# Designing a nanobody against KhpA

Our target is the RNA-binding protein KhpA, from unclassified Candidatus Dependentiae.

The target sequence: MIKDLVEYTIKKIVEEPEKVSVIETQEGKRIVLEVRVASVDVGKVIGKEGRTIKALRNMVSALSEKDSEFLLDVVEAK

The starting nanobody, numbered sequentially along its chain: QVQLQESGGGLVQAGGSLRLSCAASGSIIKILATDWDRQAPGKQRELVATIFSDGATEYADSVKGRFTISRDNAKNTVYLQMNSLKPEDTAVYYCNADLLIGPRTILMYWGQGTQVTVSS

This is the structural model for those sequences.
Amino acid sequence: MIKDLVEYTIKKIVEEPEKVSVIETQEGKRIVLEVRVASVDVGKVIGKEGRTIKALRNMVSALSEKDSEFLLDVVEAK
Amino acid sequence: QVQLQESGGGLVQAGGSLRLSCAASGSIIKILATDWDRQAPGKQRELVATIFSDGATEYADSVKGRFTISRDNAKNTVYLQMNSLKPEDTAVYYCNADLLIGPRTILMYWGQGTQVTVSS
């Protein structure tokens, strides 16, 4: 659910949406959302001074349960 | 390994001050945004302050004028100066940050939390 919303949102802001994927894994009490994007799109996900990735993190926090911990990581797709 | 480590919590009387530190260690290219959050038992986690990579800051209304977030880039450390502390500031304080650790790799990290207790 949150994974799908993140994926949808990222696809709307990048140049190569076909290379976007979001992988959800459980690491202890934390849920890691690993966002994979094309090399050219990493900067778009970060945004100026990190404001876009912070906004994405705020969105995930707002949709998550009170005691849930989410990590939002961004890596280059191969 | 990259880590965030908080320090500076403790027990203080109302009206007192504490300075929390959030030190990032390891191979880090850039710290993008850093938050301080807090959570009291049985309450919702609250965003307290944010500092962005350009030095811009934002604060929750409940702490404006009393708390100051700042950064020392040479030490990869973010601080929360807490003045005029009140019992309602009692909580576990967490830092979290988005870290650029490779040219195209951004990982988000959380600290373990540090307890702040303000007695009346």

Every structure and effect on binding we discuss comes from computational prediction, not laboratory measurement.

## CDR3 at the target's strand

We begin with M108L, in the binder's CDR3. Met108 lies against target Arg57, Leu71 and Leu72, and its backbone hydrogen-bonds to target Asp73. The mutation underperforms in silico, so we keep the starting design. The leucine variant yields no reliable pose, leaving us no contacts to inspect. Perhaps a branched, wholly nonpolar side chain fits less easily here than flexible methionine.

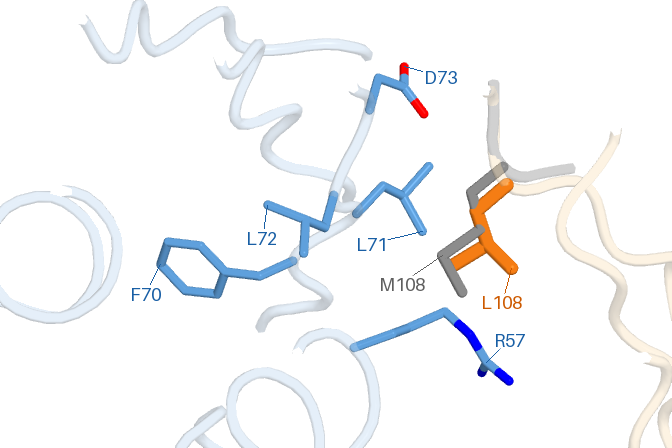
M108L beside target Arg57, Leu71, Leu72 and Asp73, with the old side chain gray, the new one orange and target residues blue. These views use one predicted model apiece and draw its polar contacts as dashes; the description keeps to bonds found in a majority of the models.

## CDR1 and the neighboring framework

Round two is I31P, at a CDR1 position that makes no consistent contact with the target. The predicted effect is positive, and we carry Pro31 forward. Proline does not engage the target either, although binder Arg104 gains a backbone hydrogen bond with target Glu76. Proline restricts backbone motion and might steady the loop, but local contacts do not explain the gain.

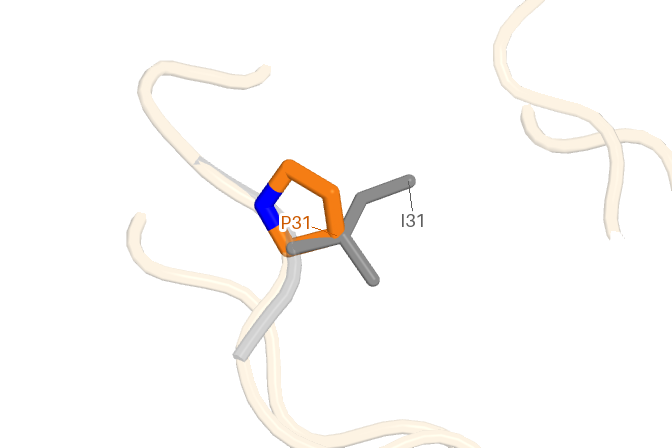
I31P, with no target residue near enough to be drawn.

Now consider D35F. The binder's Asp35 rests against Lys54 and forms salt bridges with both Lys54 and Arg57, on a target helix. This variant underperforms in silico by a wide margin, and we drop it. Phenylalanine touches both residues but cannot pair with their charges. Binder Trp110 picks up target Glu69, while CDR1 loses contacts with target Ile46 and Lys54. The likely cost is a bulky, neutral ring where the helix presents positive charge.

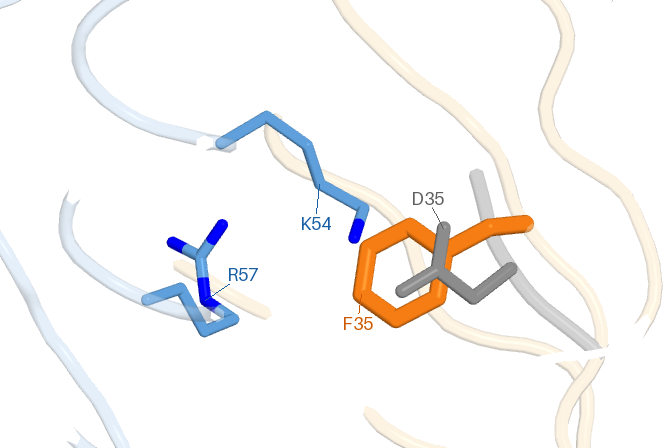
D35F with target Lys54 and Arg57.

## CDR3 near the target's C-terminus

Round four brings R104Y. Arg104 in CDR3 leans on target Ser39, Val42 and Glu76, and pairs its backbone with that of Glu76. Tyrosine outperforms it in silico and joins the best design so far. It keeps the same partners and the same backbone bond, so the contacts alone give no explanation. Arginine made no salt bridge here, and a more rigid aromatic ring may simply cover this patch better.

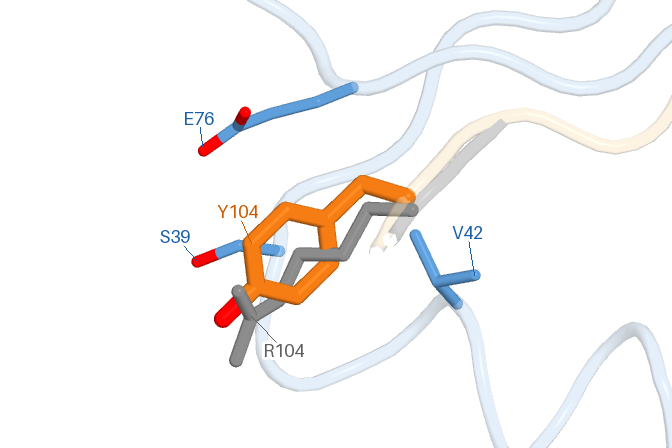
R104Y with target Ser39, Val42 and Glu76.

## Around the target's basic helix

Next come two mutations together, D35N and A56Q. Binder Asp35 holds its salt bridges to target Lys54 and Arg57, while Ala56 in CDR2 only grazes target Arg51. The predicted effect is negative, and neither is kept. Asn35 touches and hydrogen-bonds to Lys54, but the salt bridges are gone, and Gln56 stays as peripheral as alanine. We cannot separate the two mutations, though the lost charge is the natural suspect, given what phenylalanine did at position 35.

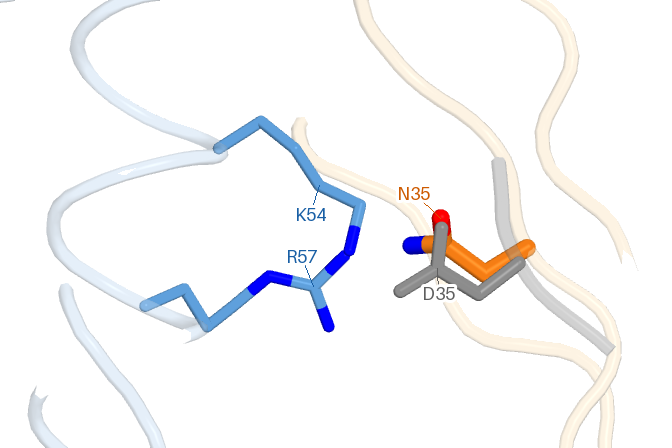
D35N with target Lys54 and Arg57.

In round six we have F52L, in CDR2, where the phenylalanine ring lies against target Arg51 and Lys54. The prediction is essentially unchanged, and Phe52 stays. Leucine keeps the contact with Arg51 and gives up Lys54. Both target side chains have long aliphatic stems, and a smaller hydrophobic partner apparently serves about as well as a ring.

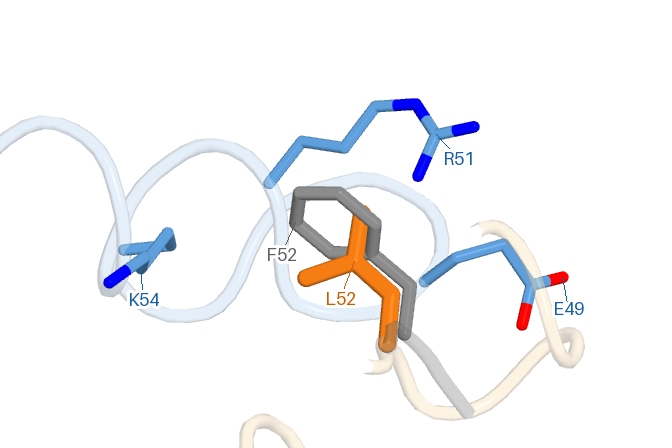
F52L with target Glu49, Arg51 and Lys54.

## Beside the target's Asp73

What about L107Y? Leu107, in CDR3, sits against Asp73 on the target's strand. The two versions perform about equally in silico, so we retain leucine. Tyrosine touches the same aspartate and adds no new partner, which suggests that there is room for a larger side chain but little to gain from it.

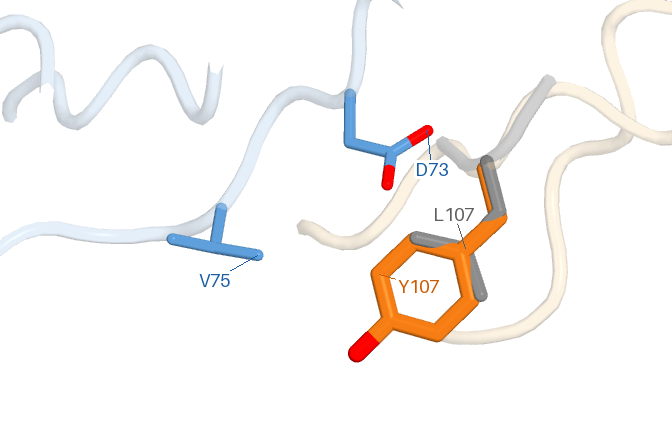
L107Y with target Asp73 and Val75.

## CDR1 and CDR2 facing the helix and its loop

Round eight is T50E, replacing a CDR2 threonine that contacts target Lys54. Here the predicted effect is strongly negative, and threonine remains. Yet Glu50 does form a salt bridge with Lys54, so the contacts do not account for the loss. One possibility is that the longer acid is costly to bury and crowds binder Asp35, which already pairs with that lysine.

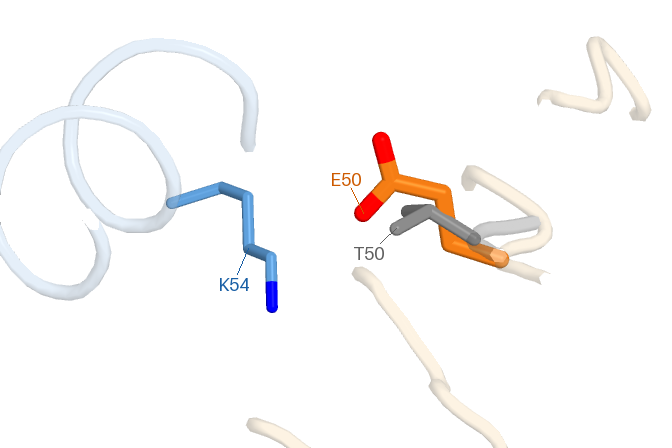
T50E with target Lys54.

We move along CDR2 to S53H. Ser53 hydrogen-bonds to Glu49 in a target loop, including to its backbone. Histidine underperforms in silico and is set aside. It makes only glancing contact with Glu49, and a new salt bridge elsewhere, from binder Arg45 to target Glu69, does not rescue the design. The ring may be too large to sit where serine does.

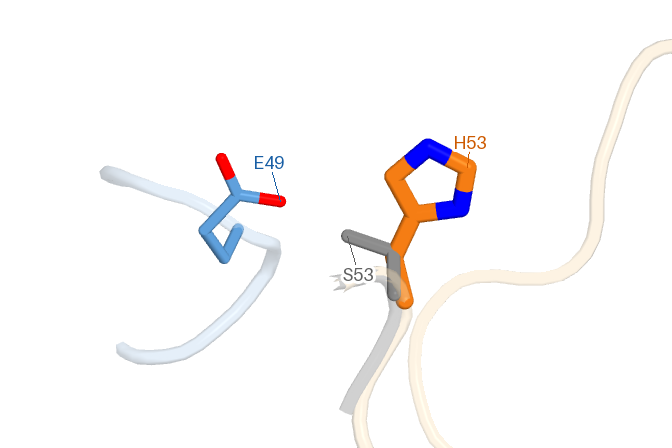
S53H with target Glu49.

Round ten, A33D, changes a CDR1 alanine that rests against target Lys54. The predicted effect is negative, so we keep alanine. Asp33 touches the lysine without forming a salt bridge, and the whole pose shifts. Binder Tyr104 gains contact with target Val74, but hydrogen bonds from binder Ser53 to target Glu49 and from binder Asn96 to target Arg57 disappear. As at position 50, another acid near Lys54 seems hard to accommodate.

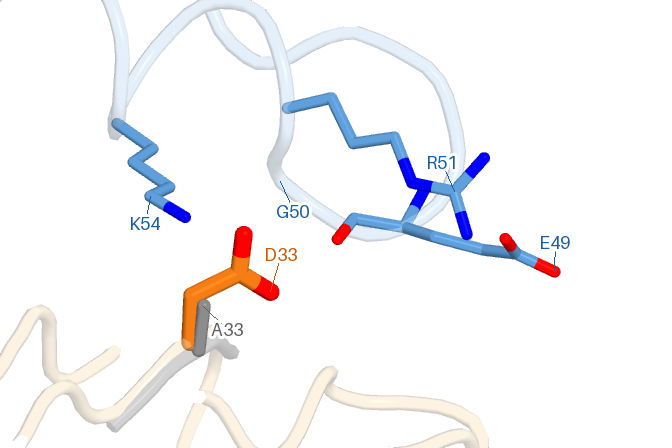
A33D with target Glu49, Gly50, Arg51 and Lys54, the old binder overlaid on the new pose.

## CDR3 between helix and strand

Now we take I106L and M108N together. Binder Ile106 nestles among target Ile46, Ile53 and Val74, and pairs its backbone with Val74. Binder Met108 at this stage touches target Arg57 and Leu71, with its backbone bonded to target Asp73.

The pair outperforms the best design so far in silico, and both mutations are carried forward. Leu106 preserves all of isoleucine's contacts. Asn108 leaves Arg57, lies against Leu71 and Leu72, keeps the bond to Asp73 and adds a hydrogen bond to the backbone of Leu72. Meanwhile, binder Leu32 trades target Ile46 for Gly50.

Recall that leucine, similar in shape to asparagine, fared poorly at position 108. An amide can satisfy a strand's exposed backbone groups as leucine cannot, which makes an attractive explanation. Still, neither mutation appears alone, so we cannot assign the credit.

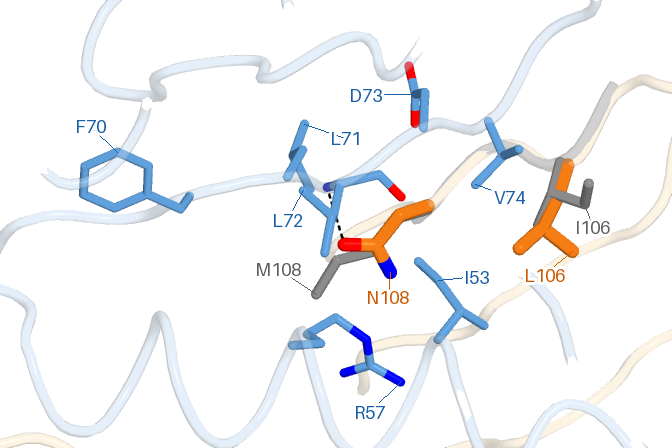
I106L and M108N with target Ile53, Arg57, Leu71, Leu72, Asp73 and Val74.

## Around the target's Glu49

Round twelve is S53T, adding a methyl group to the binder serine that hydrogen-bonds to target Glu49. It underperforms in silico and is not adopted. Threonine scarcely reaches Glu49, despite its hydroxyl. Binder Asp54 loses its salt bridge with target Arg51, which pairs with binder Glu58 instead. Asp54 also bonds to Glu49 through the backbone, with the two negative charges now close together. The extra bulk plausibly unsettles this corner.

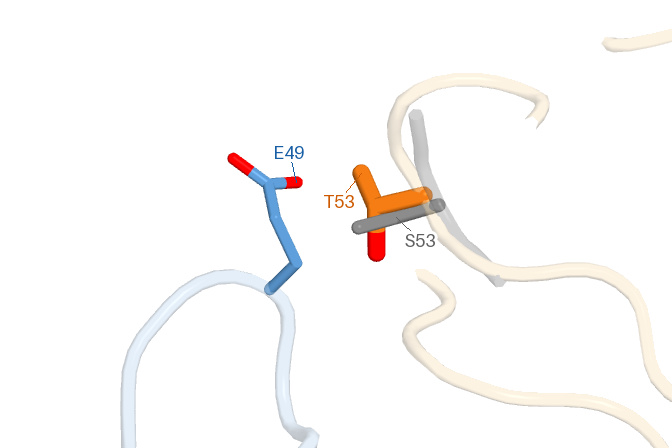
S53T with target Glu49.

With S53G, that same hydrogen-bonding side chain is removed altogether. The predicted effect is neutral, and we stay with serine. Glycine hardly contacts target Glu49, but binder Lys30 forms a salt bridge to it and binder Asp54 adds a backbone hydrogen bond. Neighbors can apparently compensate, so small size may matter more at position 53 than the hydroxyl does.

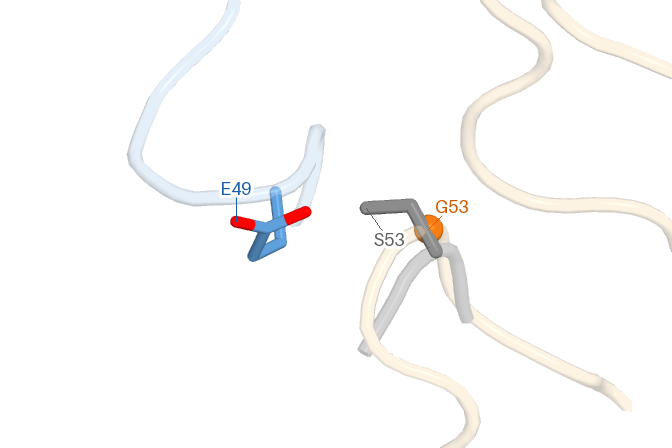
S53G with target Glu49.

Round fourteen combines K30S with S53T. Lys30 in CDR1 only brushes target Glu49, while binder Ser53 hydrogen-bonds to it. The combination underperforms heavily in silico and is discarded. Ser30 has no lasting target contact, and Thr53 is again marginal, with the same unfavorable rearrangement of binder Asp54. Binder Asp35 also loses its salt bridge to target Arg57, and binder Leu106 loses target Ile53. Since S53T alone costs less, Lys30 probably contributes, perhaps by offsetting the negative charge around Glu49.

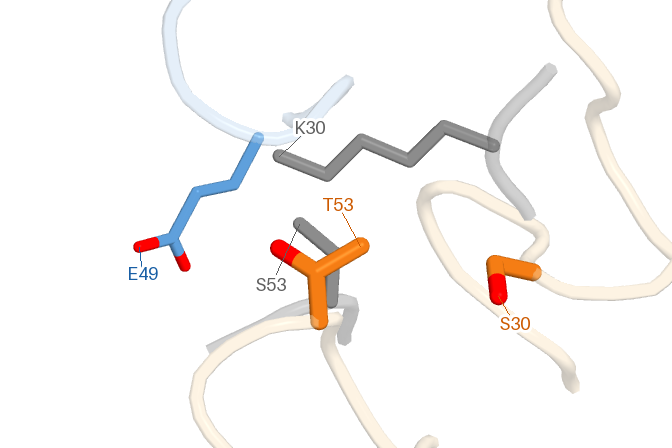
K30S and S53T with target Glu49.

## CDR3 near the target's Ile46

We turn to L100D, at a CDR3 leucine that makes only light contact with target Ile46. The predicted effect is large and negative, so leucine stays. Aspartate has no stable target contact, and binder Leu32 loses target Gly50. That is a small change in contacts for so large a cost. Leu100 may support the binder's own loops, or a charge may be unwelcome beside this hydrophobic surface.

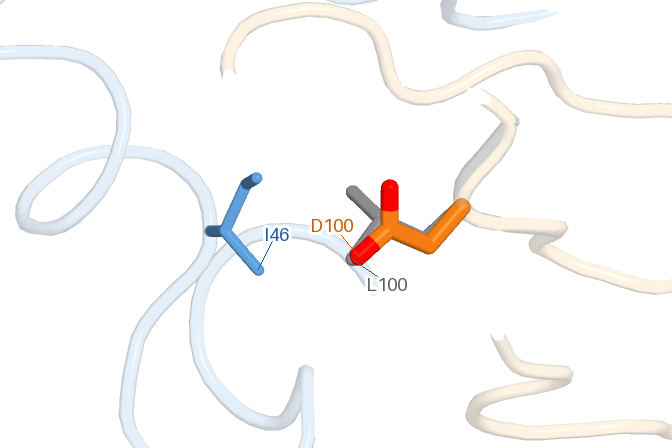
L100D with target Ile46.

## CDR1 and CDR2 together

Round sixteen pairs P31I with S53T. Binder Pro31 has no regular contact with the target, and binder Ser53 hydrogen-bonds to target Glu49. The predicted effect is negative, and both mutations are rejected. Ile31 remains out of contact, Thr53 now touches Glu49 and bonds to its backbone, and binder Leu32 loses target Gly50. The result agrees with the earlier preferences for proline and serine, but because S53T underperforms alone, it tells us little about position 31.

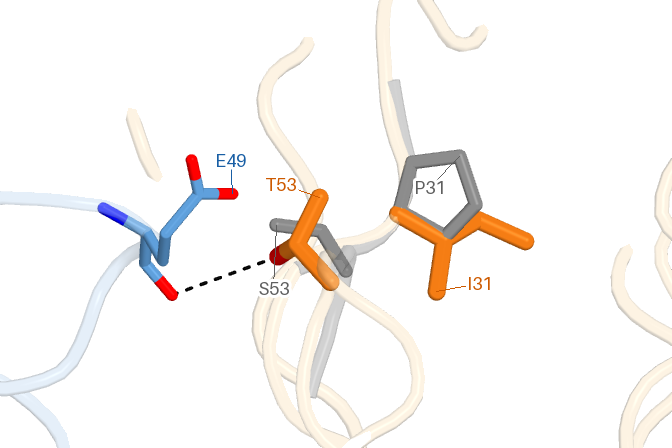
P31I and S53T with target Glu49.

## The resulting complex

The best design overall comes from round eleven and carries I31P, R104Y, I106L and M108N. It far outperforms the starting nanobody in silico, and its interface is predicted with confidence.

Its sequence: QVQLQESGGGLVQAGGSLRLSCAASGSIIKPLATDWDRQAPGKQRELVATIFSDGATEYADSVKGRFTISRDNAKNTVYLQMNSLKPEDTAVYYCNADLLIGPYTLLNYWGQGTQVTVSS

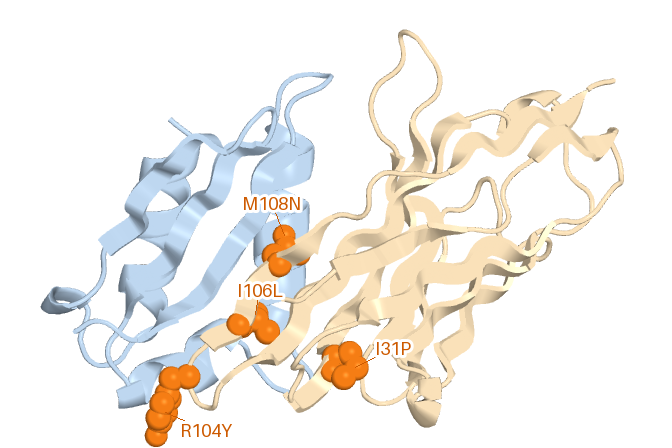
The whole final complex, with the target pale blue, the binder pale orange and side chains that differ from the start as orange spheres.

## What KhpA asks of a binder

Along the target's strand, the predictions favor a CDR3 that hydrogen-bonds to the backbone from Leu72 to Glu76. They favor tyrosine at binder position 104, over target Ser39 and Val42. They also favor leucine at 106, among target Ile46, Ile53 and Val74, together with asparagine at 108. Leucine at 108 is disfavored, while 107 accepts leucine or tyrosine.

At the target's basic helix, the modelled interface relies on well-placed acids: binder Asp35 with Lys54 and Arg57, Asp98 with Arg57, and Asp54 with Arg51. The predictions favor keeping the charge at 35 and avoiding extra acids at 33 and 50, even where a salt bridge can form. Binder position 52 takes either phenylalanine or leucine.

Near target Glu49, they favor serine or glycine at binder position 53 over threonine or histidine, and probably lysine at 30. Finally, they favor binder Pro31 and the retention of Leu100 over an acid, so even residues with little or no target contact can matter to predicted binding.